A phenylalanine sits in a loop just ahead of a helix on our target, a DUF3211 domain-containing protein from Sulfolobaceae. The helix carries two more phenylalanines and then a cluster of positive charges, while a neighbouring loop adds a valine. We compare nanobody variants at this site, each built on the best so far, the parent sequence. Every structure and every effect on binding comes from computation, not from experiment.

Target: MEITFSTQHNIQALAKILSDPIFTLYKILGAETVSVNGNEFDALISLGVTSLILHGTVYVGNNKVSYKFYSVGTQKGEGGVLEFDLFKEGEIRLIVEFEGRFASFIKFSLRRKIEKNIKRFDEEVRLERIKRKI

Starting nanobody: EVQLVESGGGVVQPGGSLRLSCAASGFTFSDSVLWWYRQAAGIERELIANILSDDTTDYVDSVKGRFTISRDNSENTMYLQMNSLRAEDTGLYYCWADEPDDPLYGNNYWGQGTLVTVSS

Folding the sequences together gives this model.
Amino acid sequence: MEITFSTQHNIQALAKILSDPIFTLYKILGAETVSVNGNEFDALISLGVTSLILHGTVYVGNNKVSYKFYSVGTQKGEGGVLEFDLFKEGEIRLIVEFEGRFASFIKFSLRRKIEKNIKRFDEEVRLERIKRKI
Amino acid sequence: EVQLVESGGGVVQPGGSLRLSCAASGFTFSDSVLWWYRQAAGIERELIANILSDDTTDYVDSVKGRFTISRDNSENTMYLQMNSLRAEDTGLYYCWADEPDDPLYGNNYWGQGTLVTVSS
Repeated sequence: MEITFSTQHNIQALAKILSDPIFTLYKILGAETVSVNGNEFDALISLGVTSLILHGTVYVGNNKVSYKFYSVGTQKGEGGVLEFDLFKEGEIRLIVEFEGRFASFIKFSLRRKIEKNIKRFDEEVRLERIKRKI
Repeated sequence: EVQLVESGGGVVQPGGSLRLSCAASGFTFSDSVLWWYRQAAGIERELIANILSDDTTDYVDSVKGRFTISRDNSENTMYLQMNSLRAEDTGLYYCWADEPDDPLYGNNYWGQGTLVTVSS
């Protein structure tokens, strides 16, 4: 699935901030807990009827930030991708993919969380840039 | 006030069929994601099927091809048609509703459930 939204922030600042799992998973996915070890992360996201426990890795490419993860405590091969496409200035194209049991519900729930949280996206990035002096 | 009332359980022989109902009130049923889950004694609850507001359905492998979830928005009722029942399907069956526009995320509405017993 794909969500596109506007931003006033430049690509360089966005790439630095979105590649930080602490910012992205808390502020965009509404995670309850996040831990980071190098470029790896673990996160807990409540979806009401169930919770999503993720383990994954962050990759940074040219004008792109990708989170590749799998779901812990479920059948093997369940997981997905969260990808930020920053190629068009003033715009973020966010791609969310998930494969596994109840994938349609998982993607539906993540869309709702993302759409709620991006309402404050530019403000949260502004505060983060001040903190990081960028 | 949100209410969910399950019904239609009973005792059946292996290979038999039952149709469960979940009557709902107090929320926007047509916009909701609906679930059936079950619990056998001493076992953690198992989510078995869902139906999204656009009628997209999904099932766990153990019931796929045997169980059919459906909804009737005009009656505010969800159904679970259970065919080819097995002993391992024995348990208490509950419905669950998640309304996307409800500010009370995480409000989980369960009734007392409806008991399904498959005995040889």

Numbering runs sequentially along each chain, without an antibody scheme, and all changes are in the binder.

## Mutant 1

Q: W35 in CDR1 rests against target V49, F102 and F105. D58 in CDR2 touches target F102 and hydrogen-bonds to its backbone. Does the W35Y+D58G mutant still hold on as well as before?

A: No, it is predicted to hold on far less well. No reliable pose emerges. Both side chains shrink, so either change could cost packing.

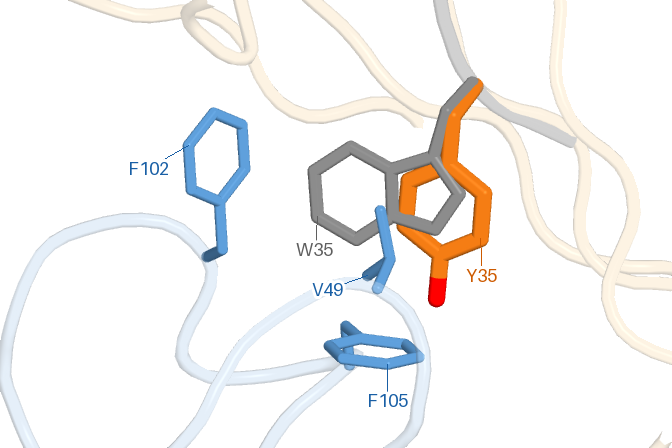
W35Y is laid onto the parent's pose, with the old side chain gray, the new one orange and target V49, F102 and F105 blue. Only one of the repeated predictions is pictured each time, with dashes for its possible hydrogen bonds; some don't hold up in repeat predictions, and the text doesn't count them.

## Mutant 2

Q: W35 shares target F105 with L52 in CDR2, which also touches target S104. Weaker or stronger: the binder with W35F+L52W?

A: Much weaker, by prediction, and the binder cannot be placed confidently. A smaller ring at 35 may leave a gap, or a larger side chain at 52 may crowd the helix.

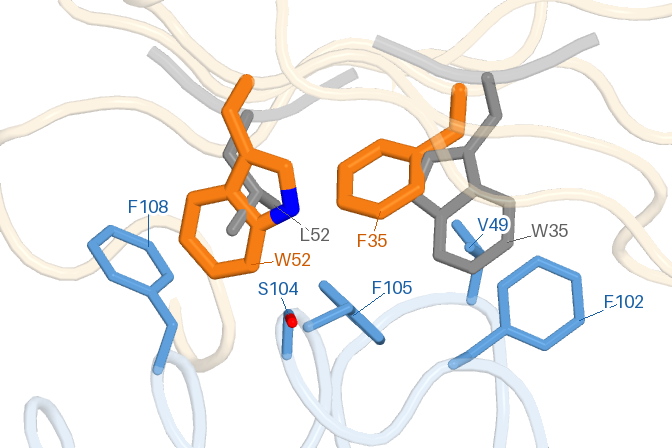
W35F+L52W is shown with target V49, F102, S104, F105 and F108.

## Mutant 3

Q: D102 and L104 in CDR3 make no lasting contact with the target. Could D102G+L104G weaken the interaction?

A: Unlikely; it is predicted to strengthen it, and this becomes the parent sequence. G102 stays out of contact, while the G104 backbone hydrogen-bonds to target K116. Glycine permits backbone angles that other residues resist, which may let the loop settle against the helix.

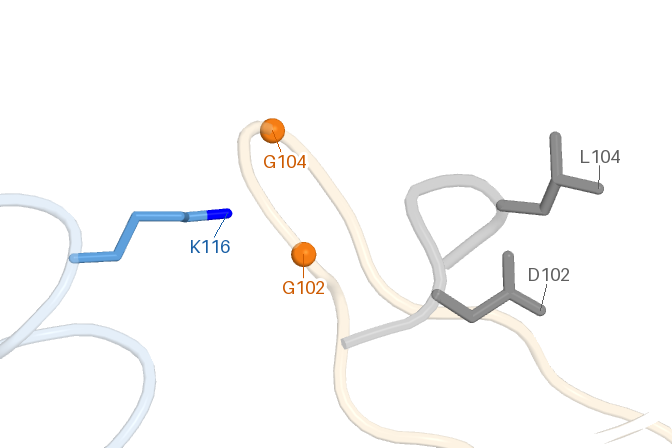
D102G+L104G is shown near target K116, with the old binder laid onto the new pose.

## Mutant 4

Q: D58 contacts target F102, and Y105 in CDR3 now only grazes target K116. Would you expect D58E+Y105D to help this binder engage the target?

A: Yes, it is expected to help, and both changes carry forward. E58 lies against target F102 and S104, hydrogen-bonding to the S104 side chain and the backbone of A103, S104 and F105. Binder D105 forms a salt bridge with target K113. Free backbone NH groups at a helix's start suit a carboxylate, and glutamate probably reaches them better, though either change could supply the gain.

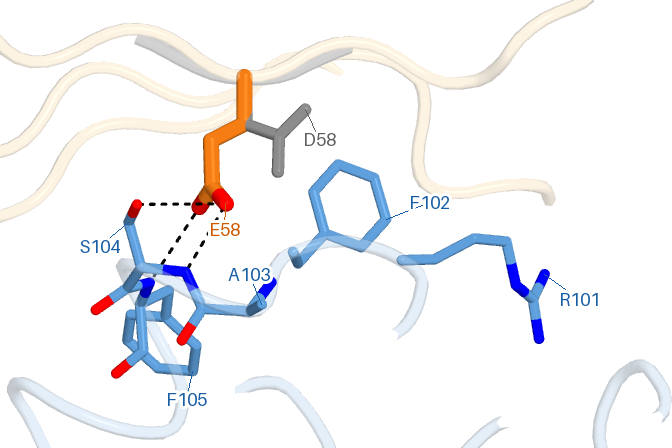
D58E is shown with target R101, F102, A103, S104 and F105.

## Mutant 5

Q: S53 in CDR2 just brushes target F108. How would you characterise the effect of S53R on binding?

A: Neutral: predicted binding is about the same, and the parent sequence stays. R53 does lean on target F108, but restraining a long, flexible side chain may cancel the benefit.

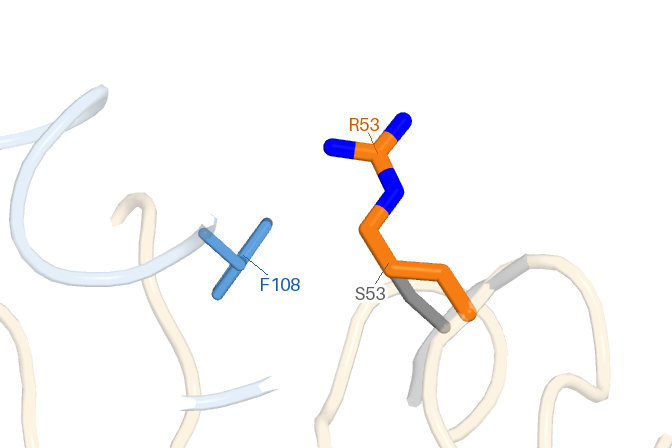
S53R is shown beside target F108.

## Mutant 6

Q: W35 meets target V49, F102 and F105, while P103 in CDR3 skims target K116. Does the W35P+P103L mutant hold on as well as its parent?

A: No, its modelled hold is far poorer. P35 keeps only target F105, and L103 finds no steady partner. Binder Y37 picks up target V49 and T50, but binder R45 and L47 lose V49. Proline probably leaves a hollow and may distort the backbone.

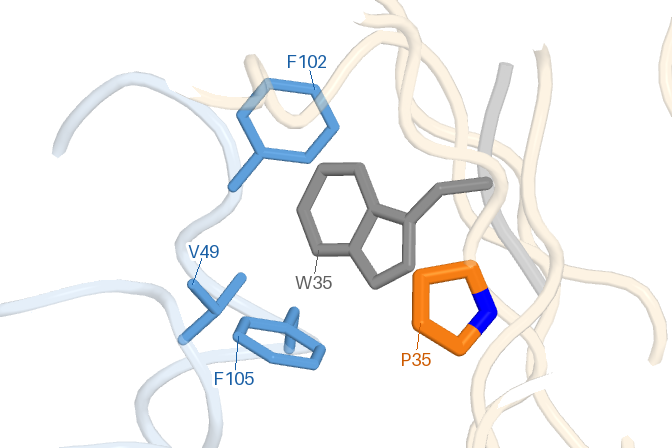
W35P is shown with target V49, F102 and F105.

## Mutant 7

Q: W35 fills that same hydrophobic patch, and E58 bonds to the start of the target helix. Weaker or stronger: the binder with W35F+E58D?

A: Far weaker in the prediction, with no trustworthy pose. Both changes keep the chemical class but shorten the side chain, suggesting that reach matters at one position or both.

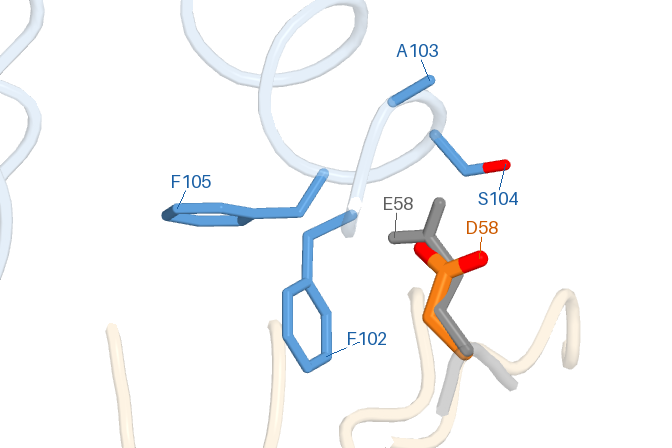
E58D is shown with target F102, A103, S104 and F105.

## Mutant 8

Q: E58 caps the target helix, and its neighbour Y59 scarcely reaches target F102. Could E58T+Y59W weaken the interaction?

A: Yes, it is predicted to weaken it greatly. No dependable pose results. Threonine is probably too short to replace glutamate's hydrogen bonds, although the bulk of W59 may also interfere.

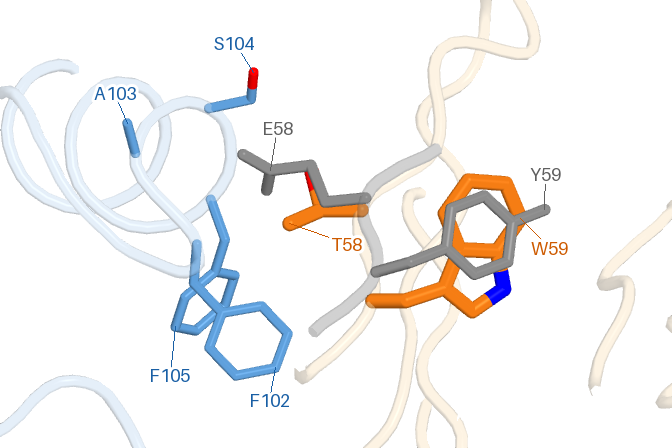
E58T+Y59W is shown with target F102, A103, S104 and F105.

## Mutant 9

Q: D98 in CDR3 pairs with target R112 in the starting design, but now only brushes the target's L47 and F105. Would you expect D98W to help engagement?

A: Yes, computed engagement improves, and W98 joins the parent sequence. It packs against target F105, F108, S109 and R112. Binder P100 gains a backbone hydrogen bond to target R112, and binder D101 a salt bridge to it. A broad aromatic ring likely suits these phenylalanines better than an unpaired charge does.

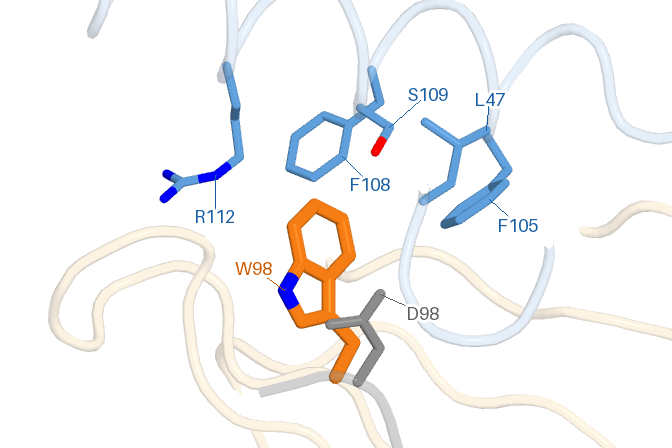
D98W is shown with target L47, F105, F108, S109 and R112.

## Mutant 10

Q: V33 in CDR1 sits against target F105 and F108, while E58 bonds to the target helix's backbone. How would you characterise the effect of V33L+E58I?

A: Very unfavourable: predicted binding suffers badly, and the pose is uncertain. Isoleucine's side chain cannot hydrogen-bond, which is a plausible cause, but leucine may also fit poorly at 33.

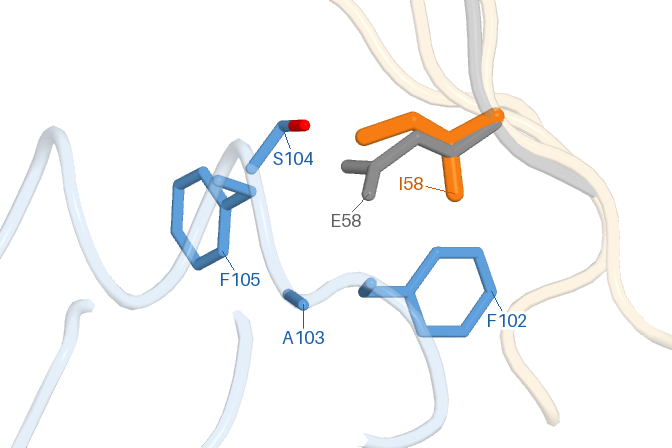
E58I is laid onto the parent's pose beside target F102, A103, S104 and F105.

## Mutant 11

Q: Y59 grazes target F102, and W96 in CDR3 covers target G48 and V49. Does the Y59A+W96R mutant still hold on as well?

A: No, it is predicted to hold on much less well. A59 still grazes target F102, and R96 keeps target V49 but loses G48. A charge beside valine may be costly, or the binder may miss structural support from Y59.

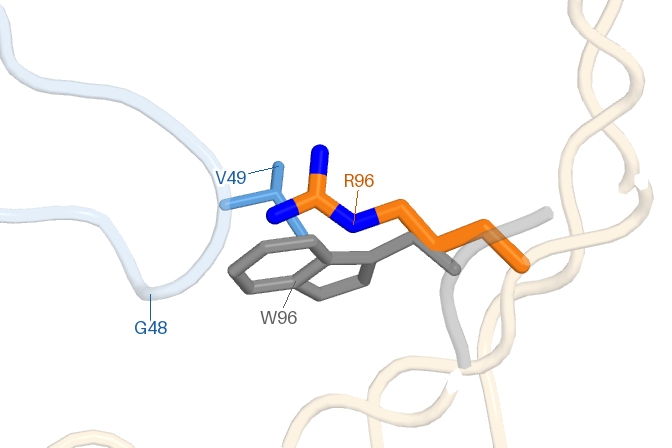
W96R is shown with target G48 and V49.

## Mutant 12

Q: V33 contacts target F105 and F108, and N108 in CDR3 lightly touches target G48 and V49. Weaker or stronger: the binder with V33I+N108S?

A: Weaker, as modelled. I33 keeps both phenylalanines, S108 has no stable contact, and binder W98 loses target R112. The extra carbon at 33 may nudge W98, but the two changes cannot be separated.

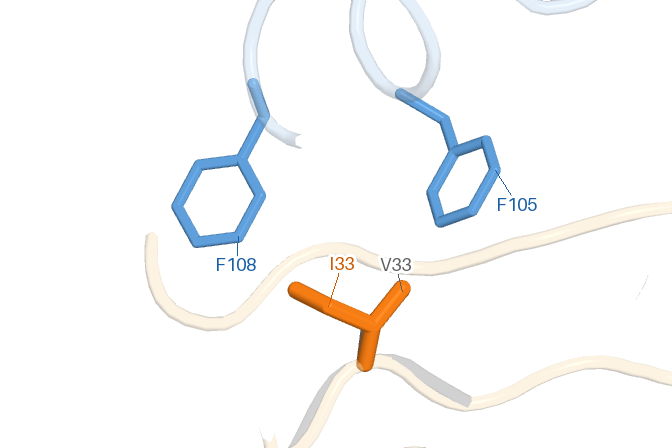
V33I is shown with target F105 and F108.

## Mutant 13

Q: W35 still spans target V49, F102 and F105. Could W35Y alone weaken the interaction?

A: Yes, it is predicted to weaken it sharply. Y35 keeps target V49 and F105 but loses F102, and binder L47 and W96 lose contacts on the target's valine loop. Since this change stands alone, we can infer that an aromatic ring is not enough here: tryptophan's size and shape seem to matter.

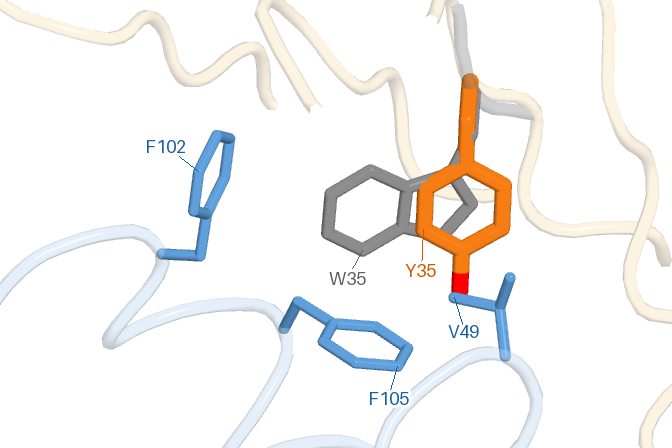
W35Y is shown with target V49, F102 and F105.

## Mutant 14

Q: P100 in CDR3 lies against target F108 and R112, with a backbone hydrogen bond to the latter. Would you expect P100T to help engagement?

A: No, predicted engagement seems essentially unaffected, so P100 stays. T100 makes the same contacts, while target R112 trades its salt bridge with binder D101 for a bond to the binder's G104 backbone. The proline ring appears dispensable.

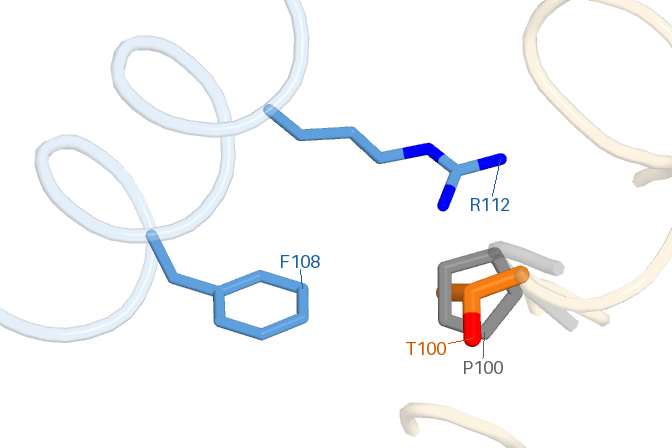
P100T is shown with target F108 and R112.

## Mutant 15

Q: D105 forms a salt bridge with target K113. How would you characterise the effect of D105E?

A: Unfavourable: computed binding suffers. E105 pairs with target K116 instead, binder W98 loses target S109, and binder P100 loses its hydrogen bond to target R112. The charge is the same, so the extra length probably shifts the loop.

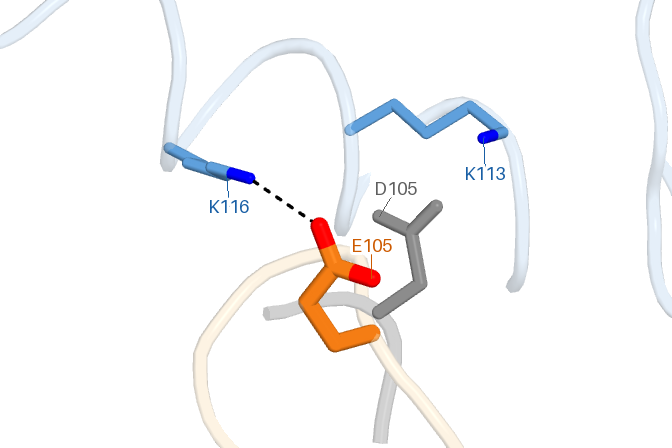
D105E is shown with target K113 and K116.

## Mutant 16

Q: D101 pairs with target R112, and the G104 backbone bonds to target K116. Does the D101I+G104R mutant hold on as well as before?

A: No, its predicted hold is far weaker, with no convincing pose. Removing an acid and adding a base probably works against this positive surface, and the loop may also miss glycine's flexibility.

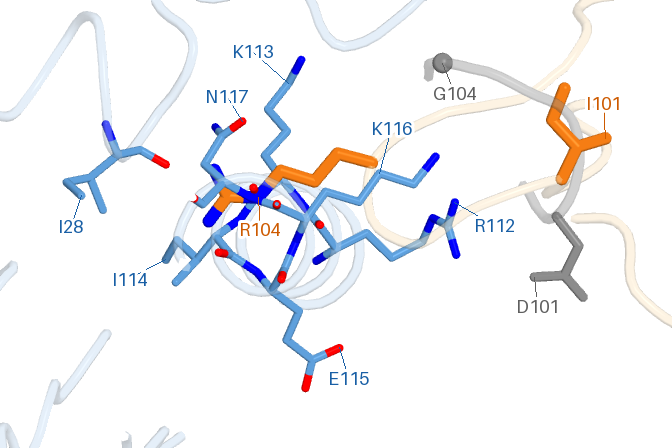
D101I+G104R is laid onto the parent's pose near target residues including R112, K113 and K116.

## What this target wants

The best design carries D58E+D98W+D102G+L104G+Y105D. It has a confidently modelled interface and is predicted to bind far better than the start.

Final nanobody: EVQLVESGGGVVQPGGSLRLSCAASGFTFSDSVLWWYRQAAGIERELIANILSDDTTEYVDSVKGRFTISRDNSENTMYLQMNSLRAEDTGLYYCWAWEPDGPGDGNNYWGQGTLVTVSS

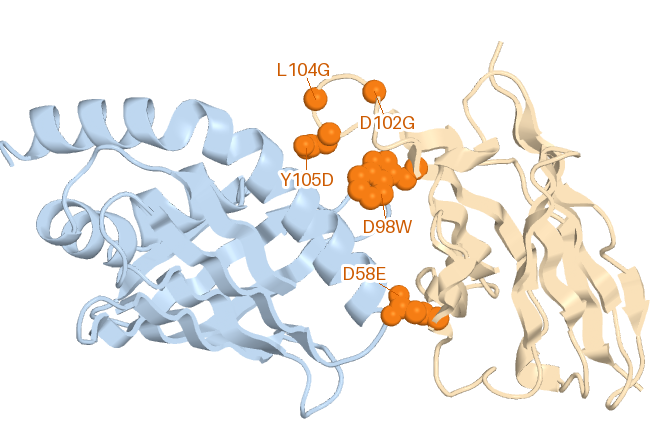
The whole complex shows the target in pale blue and the binder in pale orange, with side chains that differ from the start as orange spheres.

The predictions favour large aromatic side chains over target V49, F102, F105 and F108. Single changes support tryptophan at binder positions 35 and 98. Binder V33, L47, L52 and W96 complete the packing, though none is tested alone.

At the start of the target helix, they favour glutamate at binder position 58, apparently for its reach to the backbone. Every mutant that replaces it fares far worse, but each also carries a second change.

Opposite target R112, K113 and K116, they favour an acidic CDR3, with aspartates at 101 and 105 and a glycine at 104 that offers its backbone. Binder positions 53 and 100 tolerate the alternatives tried without gain.

The predictions argue against shrinking W35 or lengthening D105 and, less directly, against replacing E58 or putting arginine at 96 or 104. Even a conservative change can be costly here, so a side chain needs the length and shape to match its chemistry.